# Minibinder design against a Litoreibacter folate-binding protein

The target was the aminomethyltransferase folate-binding domain-containing protein from Litoreibacter.

Target sequence: MVELVARTPCEGLLPYEAGEAELSEIIPKRITSLAPFEDSTLLKPLKTALGVELPAPGQSVKAKDGRIVWTGQNQFFVLDAEVPALDAAVTDQSDAWAMVALGGAAAIDVMARICPLDCAHMTASQVARSLIGHMPAIIIRTKTGFEIMVFRAFAKTLVNEVSHVMDAVAARGALST

Starting binder: HDRFRLYFDEDDRLVRIQNLDGDDEYAQLAFSQFEGVTEQEIRAILEAHKDNPEIQEILRPFIEALQ

Structure prediction before any mutation:
């Protein structure tokens, strides 16, 4: 009998470390997209269920049992927490995304080489959309580094490109010391 | 195949994908990934991944709409 085992988007590829950078996989319990309808009455049900209001553009907020991440014009992701019925378009996207954490003292240097954003000037909880190479990405600044979300089909390419840059940054740092 | 229409703002950034032939969770997933990407960037992404069948199927709304 063959047992079916769920594979994560980056299984077998992460964690990866090079110099003062580390890349690890994040597996949210669930990912739910939320697009409020025009003139929506979702504020009270949302606050009751998740304990917070929707974040401002370019921000994320910690919520009861999860996070709410602004991801674009009238679009939010709720990570981990369950989303109740709301006056909004609510879509389960749990299987659609790969998510990784880039940390360590070199994280900013790595981001500067893979992304056109000025990541050094992002502050904790800030969110931006950008490209990493030819991959659309959601980039979240955290206290310890960055979190990156790309469509699941890009998972292997993302890890390969980021780890290659991590190696290059590590090699450059060694030469400078 | 359902037909799709792409909507871009005055900065040429994607702001909506519409399924012209019905309701399509697939178009909503694709939009969640590509919101705010310019048409030029979408075309570059399509070219960069042209030999990946899984990515090409995910990008089908864009391939059909940009023809």
């Amino acid at each position: 009998m063959v047992e079916l085992v769920a594979r994560t988007p980056c299984e077998g590829l992460l964690p990866y470390e090079a110099g003062e950078a580390e890349l690890s996989e994040i597996i949210p319990k669930r990912i739910t997209s939320l697009a409020p309808f025009e003139d929506s009455t979702l504020l009270k049900p949302l606050k009751t269920a998740l304990g917070v209001e929707l974040p401002a553009p370019g921000q994320s907020v910690k919520a009861k049992d999860g996070r709410i991440v602004w991801t674009g014009q009238n679009q939010f992701f709720v990570l981990d927490a369950e989303v109740p019925a709301l006056d909004a378009a609510v879509t389960d996207q749990s299987d659609a995304w790969a998510m990784v954490a880039l940390g360590g003292a070199a994280a900013i240097d790595v981001m500067a080489r893979i992304c056109p954003l000025d990541c050094a000037h992002m502050t904790a909880s800030q969110v931006a959309r950008s490209l990493i190479g030819h991959m659309p990405a959601i980039i979240i600044r955290t206290k310890t580094g960055f979190e990156i979300m790309v469509f699941r089909a890009f998972a292997k390419t993302l890890v390969n490109e980021v780890s290659h840059v991590m190696d290059a940054v590590a090699a450059r740092g060694a030469l400078s010391t | 195949h359902d037909r799709f229409r792409l909507y871009f703002d005055e900065d040429d950034r994607l702001v909506r994908i519409q399924n012209l032939d019905g309701d399509d969770e697939y178009a909503q997933l694709a939009f969640s990934q590509f919101e705010g990407v310019t048409e030029q960037e979408i075309r570059a992404i399509l070219e960069a991944h042209k030999d990946n069948p899984e990515i090409q199927e995910i990008l089908r709304p864009f391939i059909e709409a940009l023809q």

All structures and binding outcomes here were computational predictions, and none was measured.

## 1. H49I

The H49I variant was predicted to bind far more weakly than the reference, at this point the starting binder. In helix 2, binder H49 had hydrogen-bonded to the backbone of target H134 and rested against target F154. With isoleucine, no reliable binding pose emerged. Its branched hydrocarbon side chain cannot form that hydrogen bond, which may have contributed. The swap was dropped.

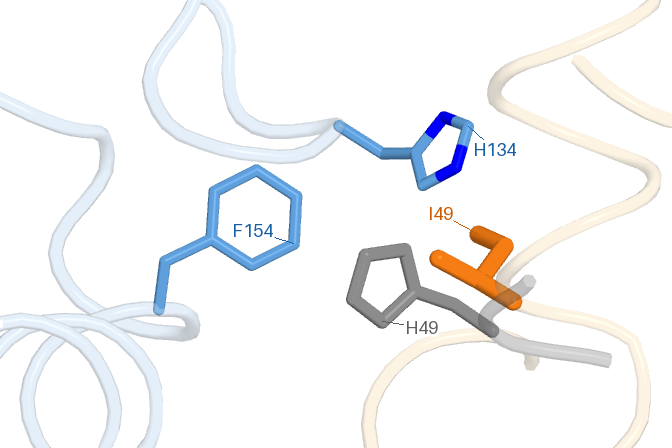
H49I beside target H134 and F154, with the old side chain in gray, the new one in orange and target residues in blue. Throughout, dashed lines are the polar contacts of just the one model drawn; the text follows the consensus of the predictions, so the two can differ.

## 2. L29I + E35Q

The predicted outcome of L29I + E35Q was an improvement in binding. Binder position 29, in helix 1, switched its contact from target Q93 to T91. In the following loop, Q35 kept glutamate's contact with target G72 and its hydrogen bond to the Q73 backbone, but lost the Q73 packing and the bond to Q75. Binder Q28 gained packing against target T91, and binder Q33 a hydrogen bond to the target F151 backbone. Neither swap could be credited alone, and both entered the reference.

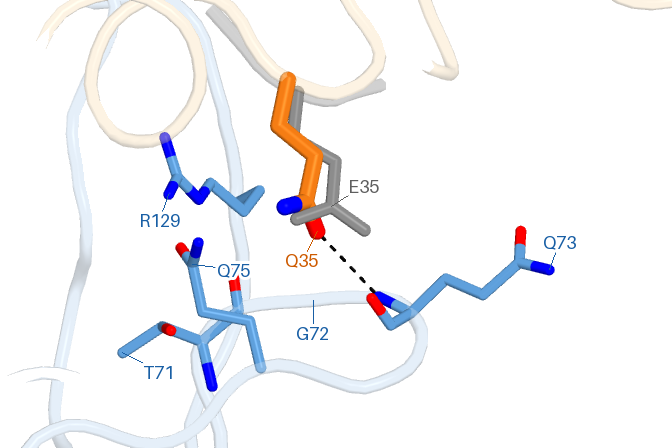
E35Q with target T71, G72, Q73, Q75 and R129.

## 3. A30Y

When introduced into the binder, A30Y greatly improved predicted binding. Alanine at this helix 1 position had made no consistent contact, whereas tyrosine reached target F151. The large aromatic ring probably covered hydrophobic surface that a methyl group could not reach. Y30 was carried forward.

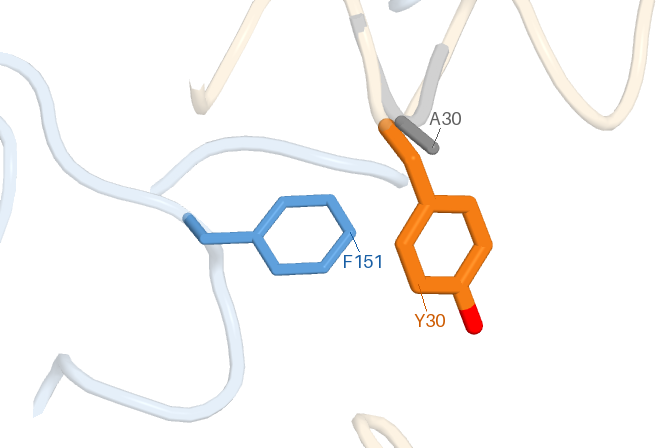
A30Y with target F151.

## 4. E25L + A48G

In complex with the target, the E25L + A48G variant was expected to lose much of its affinity. Binder E25 in helix 1 had lain against target T91, and binder A48 in helix 2 against target H134. The variant could not be placed on the target with confidence. Glycine removes a contacting methyl group and tends to loosen helices, while leucine removes a charge, but their effects could not be separated. Neither was kept.

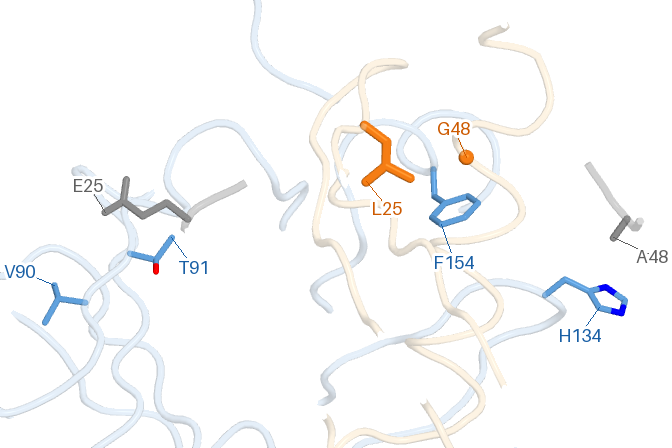
E25L + A48G laid onto the earlier design's pose, with target V90, T91, H134 and F154.

## 5. Q33A

For Q33A, the computed outcome was better engagement of the target. In helix 1, binder A33 preserved glutamine's packing against target W97 and F151 and the main-chain hydrogen bond to target R129. It gave up hydrogen bonds to the backbone of target P136 and F151. A small nonpolar side chain may have fitted this aromatic site well enough to outweigh that loss. A33 joined the reference.

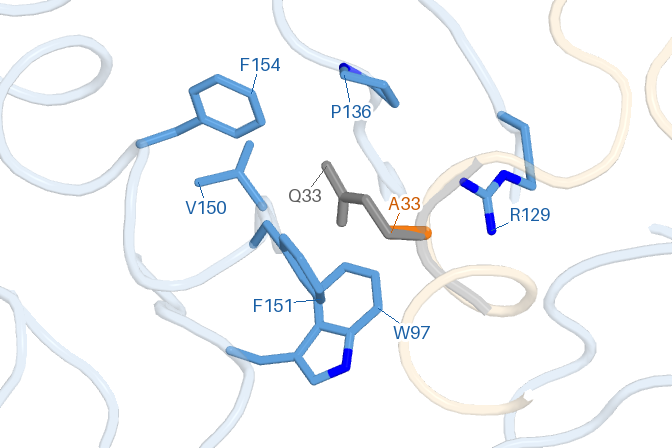
Q33A with target W97, R129, P136, V150, F151 and F154.

## 6. A44D

Introducing A44D had essentially no effect on predicted binding. Both alanine and aspartate at this helix 2 position only grazed target H134, so the new charge probably sat at the rim of the interface. The reference kept A44.

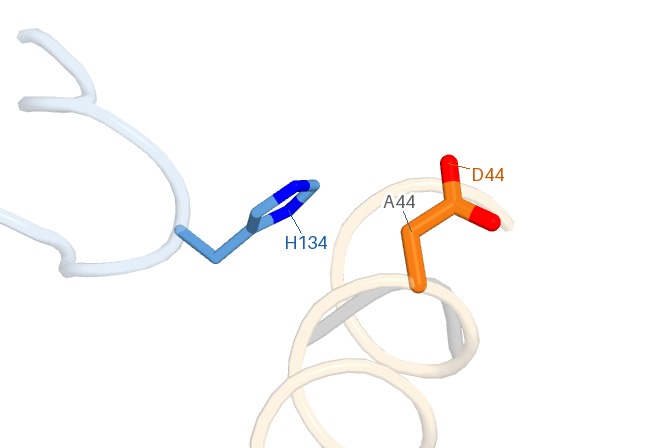
A44D with target H134.

## 7. I29L + Y30T

The I29L + Y30T variant was strongly affinity-reducing in the prediction. Binder I29 by now lay against target F151, as did its replacement, but T30 hardly reached the ring that Y30 had covered. The pose moved, and binder Q28, S32 and Q35 lost their packing against target T91, F77 and Q73, respectively. Given the gain from A30Y, losing tyrosine was a plausible cause, although I29L may have contributed. Both swaps were discarded.

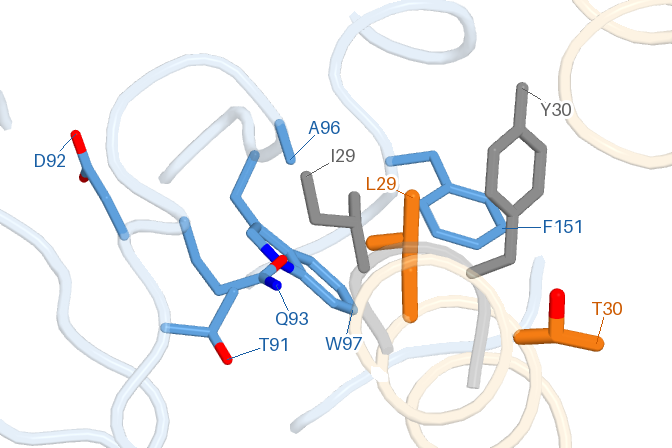
I29L + Y30T with target T91, Q93, W97 and F151.

## 8. A33D + I55M

The modelled result of A33D + I55M was a large loss of binding, with no dependable pose. Binder A33 had sat against target W97 and F151, and binder I55 in helix 3 against target A153 and F154. Burying aspartate's charge among aromatic rings would probably be costly, even near target R129. Methionine could also have fitted less well than isoleucine, so the cause remained open. The reference stood.

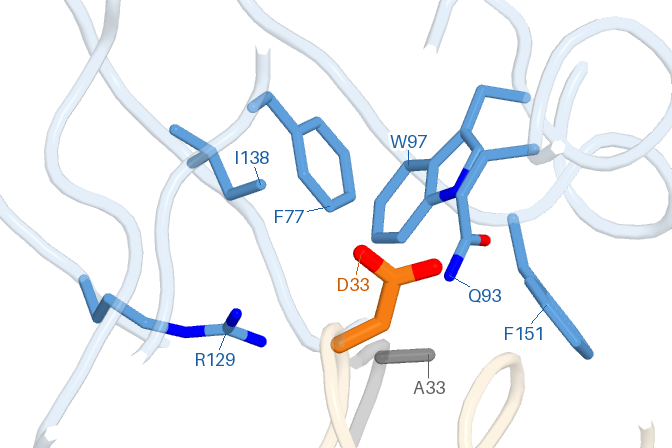
A33D laid onto the earlier design's pose, with target F77, W97, R129, I138 and F151.

## 9. E41Q

Placed in the binder, E41Q left predicted binding about the same. Glutamine lay against target L131 from helix 2, just as glutamate had. The two are similar in size and both polar, which suggested that the negative charge itself mattered little. E41 was retained.

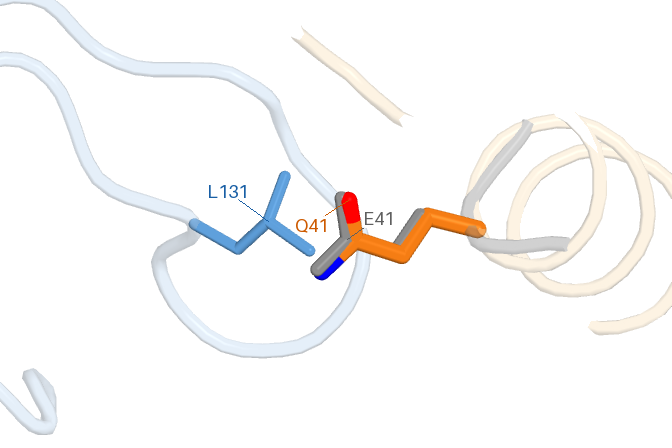
E41Q with target L131.

## 10. Q18E + E64D

The Q18E + E64D variant was computed to be affinity-neutral. Binder position 18 in strand 2 and position 64 in helix 3 had no lasting contact with the target before or after, which was consistent with the result. Neither swap was adopted.

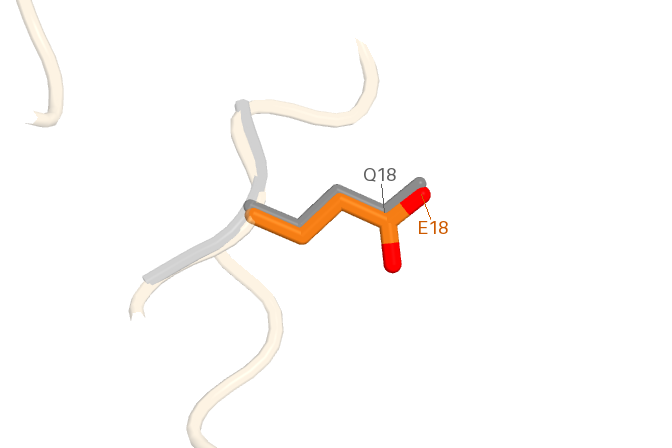
Q18E, with no target residue close enough to be drawn.

## 11. Q28L + Q35F

The expected outcome of Q28L + Q35F was a steep fall in binding. In helix 1, binder position 28 traded packing against target T91 for a main-chain hydrogen bond to target Q93. Binder F35 leaned on target Q75, abandoning glutamine's contacts with G72 and Q73, including the hydrogen bond. The binder moved, and its I29, S32 and V37 lost packing against target F151, F77 and P136, respectively. Hydrophobic side chains may have suited this polar edge poorly, though neither swap was tested alone. Both were dropped.

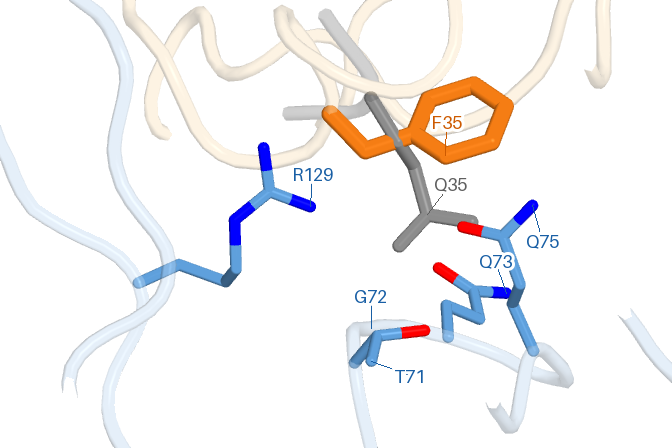
Q35F with target T71, G72, Q73, Q75 and R129.

## 12. L59M

L59M had no appreciable effect on modelled binding. Binder L59 in helix 3 had only brushed target F154, and methionine made no regular contact. So marginal an interaction apparently contributed little. The reference kept leucine.

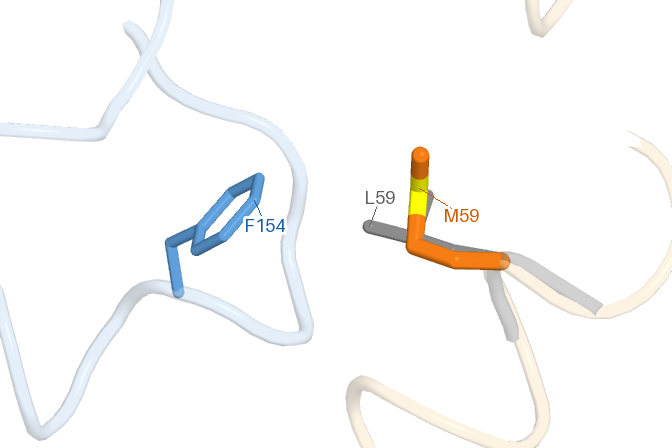
L59M with target F154.

## 13. Q35H + H49M

The Q35H + H49M variant was predicted to reduce affinity. Binder H35 reproduced glutamine's contacts with target G72 and Q73, including the hydrogen bond. Binder M49 stayed against target F154 but lost the bond to the target H134 backbone. That loss was a likely explanation, since isoleucine also lacked this bonding ability, but an effect of Q35H could not be excluded. Neither swap was carried forward.

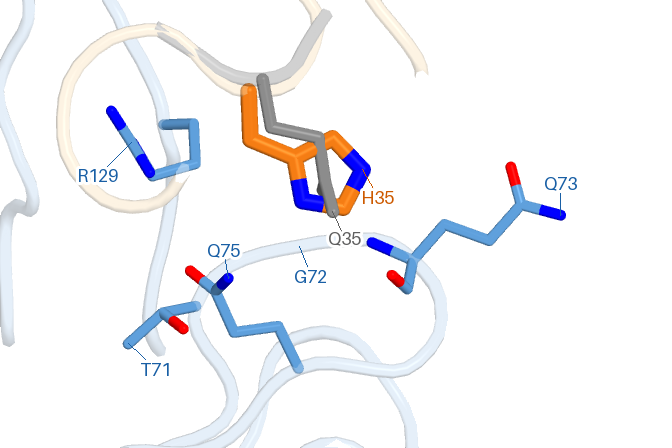
Q35H with target T71, G72, Q73, Q75 and R129.

## 14. A33L

For engagement of the target, A33L was a predicted loss. Binder L33 kept the main-chain bond to target R129 and the contact with F151, but touched P136 instead of W97. Binder I29 and E54 gained contacts with target T91 and A153, respectively, while binder V37 lost target P136 and binder I58 lost A153. As alanine also outperformed glutamine, the site seemed to favor small size rather than hydrophobicity alone. A33 stayed.

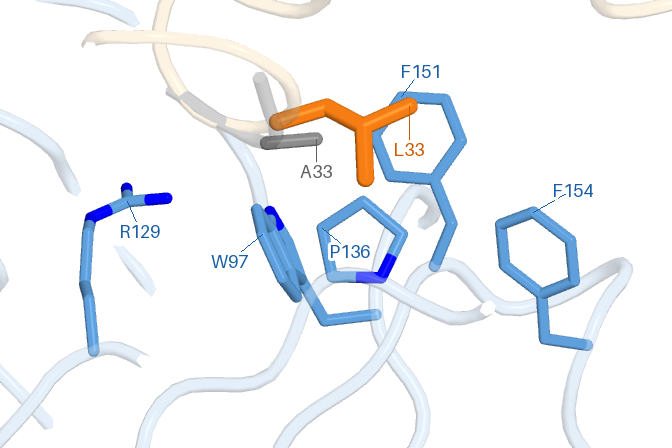
A33L with target W97, R129, P136, F151 and F154.

## 15. E41M

When introduced into the binder, E41M severely impaired predicted binding. Binder E41 had rested on target L131, whereas methionine met target W97 and I138 in a displaced pose. Since glutamine was tolerated, the problem was probably lost polarity rather than lost charge, with methionine perhaps favoring a different hydrophobic patch. The swap was rejected.

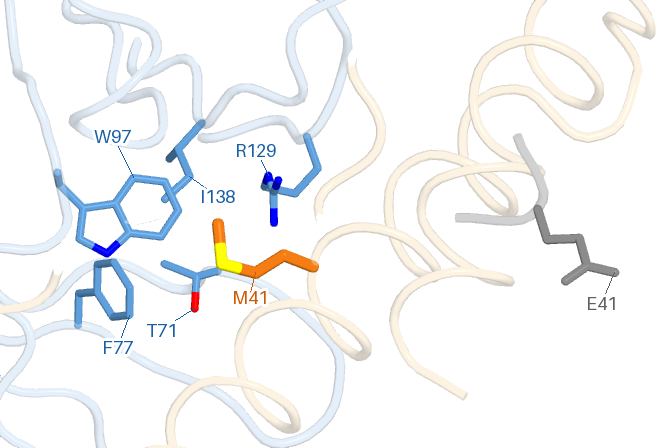
E41M with the old binder laid onto the new pose, alongside target T71, F77, W97, R129 and I138.

## The final design and what the target favored

The best design carried L29I + A30Y + Q33A + E35Q. It was predicted to bind far better than the starting binder, with a confidently modelled interface.

Final binder: HDRFRLYFDEDDRLVRIQNLDGDDEYAQIYFSAFQGVTEQEIRAILEAHKDNPEIQEILRPFIEALQ

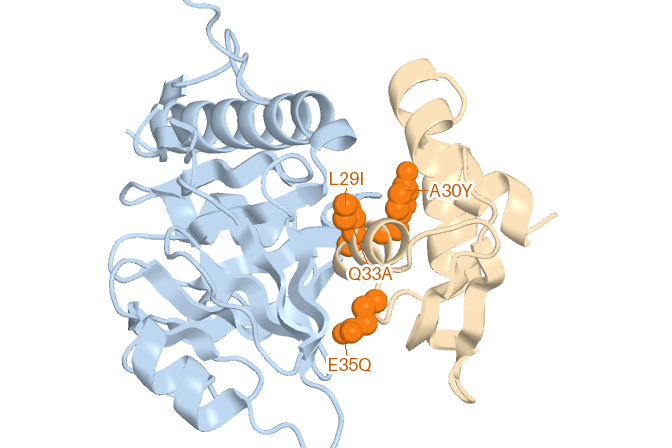
The final complex, with the target in pale blue, the binder in pale orange and side chains that differ from the start as orange spheres.

In helix 1, the predictions favored an aromatic residue at binder position 30 against target F151, alongside I29, and a small nonpolar residue at 33 against target W97 and F151. Binder S32, never varied, hydrogen-bonded to target Q75, Q93 and R129. At the polar edge, they favored keeping binder Q28 by target T91 and a hydrogen-bonding residue such as Q35 by target Q73, although that evidence came from paired swaps.

In helix 2, they favored histidine at binder position 49, bridging the target H134 backbone and F154, and glutamate or glutamine at 41 beside target L131. Hydrophobic binder residues F34, V37, I45, A48, I55 and I58 completed the packing around target H134, P136, F151, A153 and F154. The swaps tried at binder positions 18, 44, 59 and 64 made little difference.

The predictions argued against bulk at binder position 33, methionine at 41 and a purely hydrophobic side chain at 49. Threonine at 30, aspartate at 33, phenylalanine at 35 and glycine at 48 also looked worth avoiding, though each appeared only with a second swap.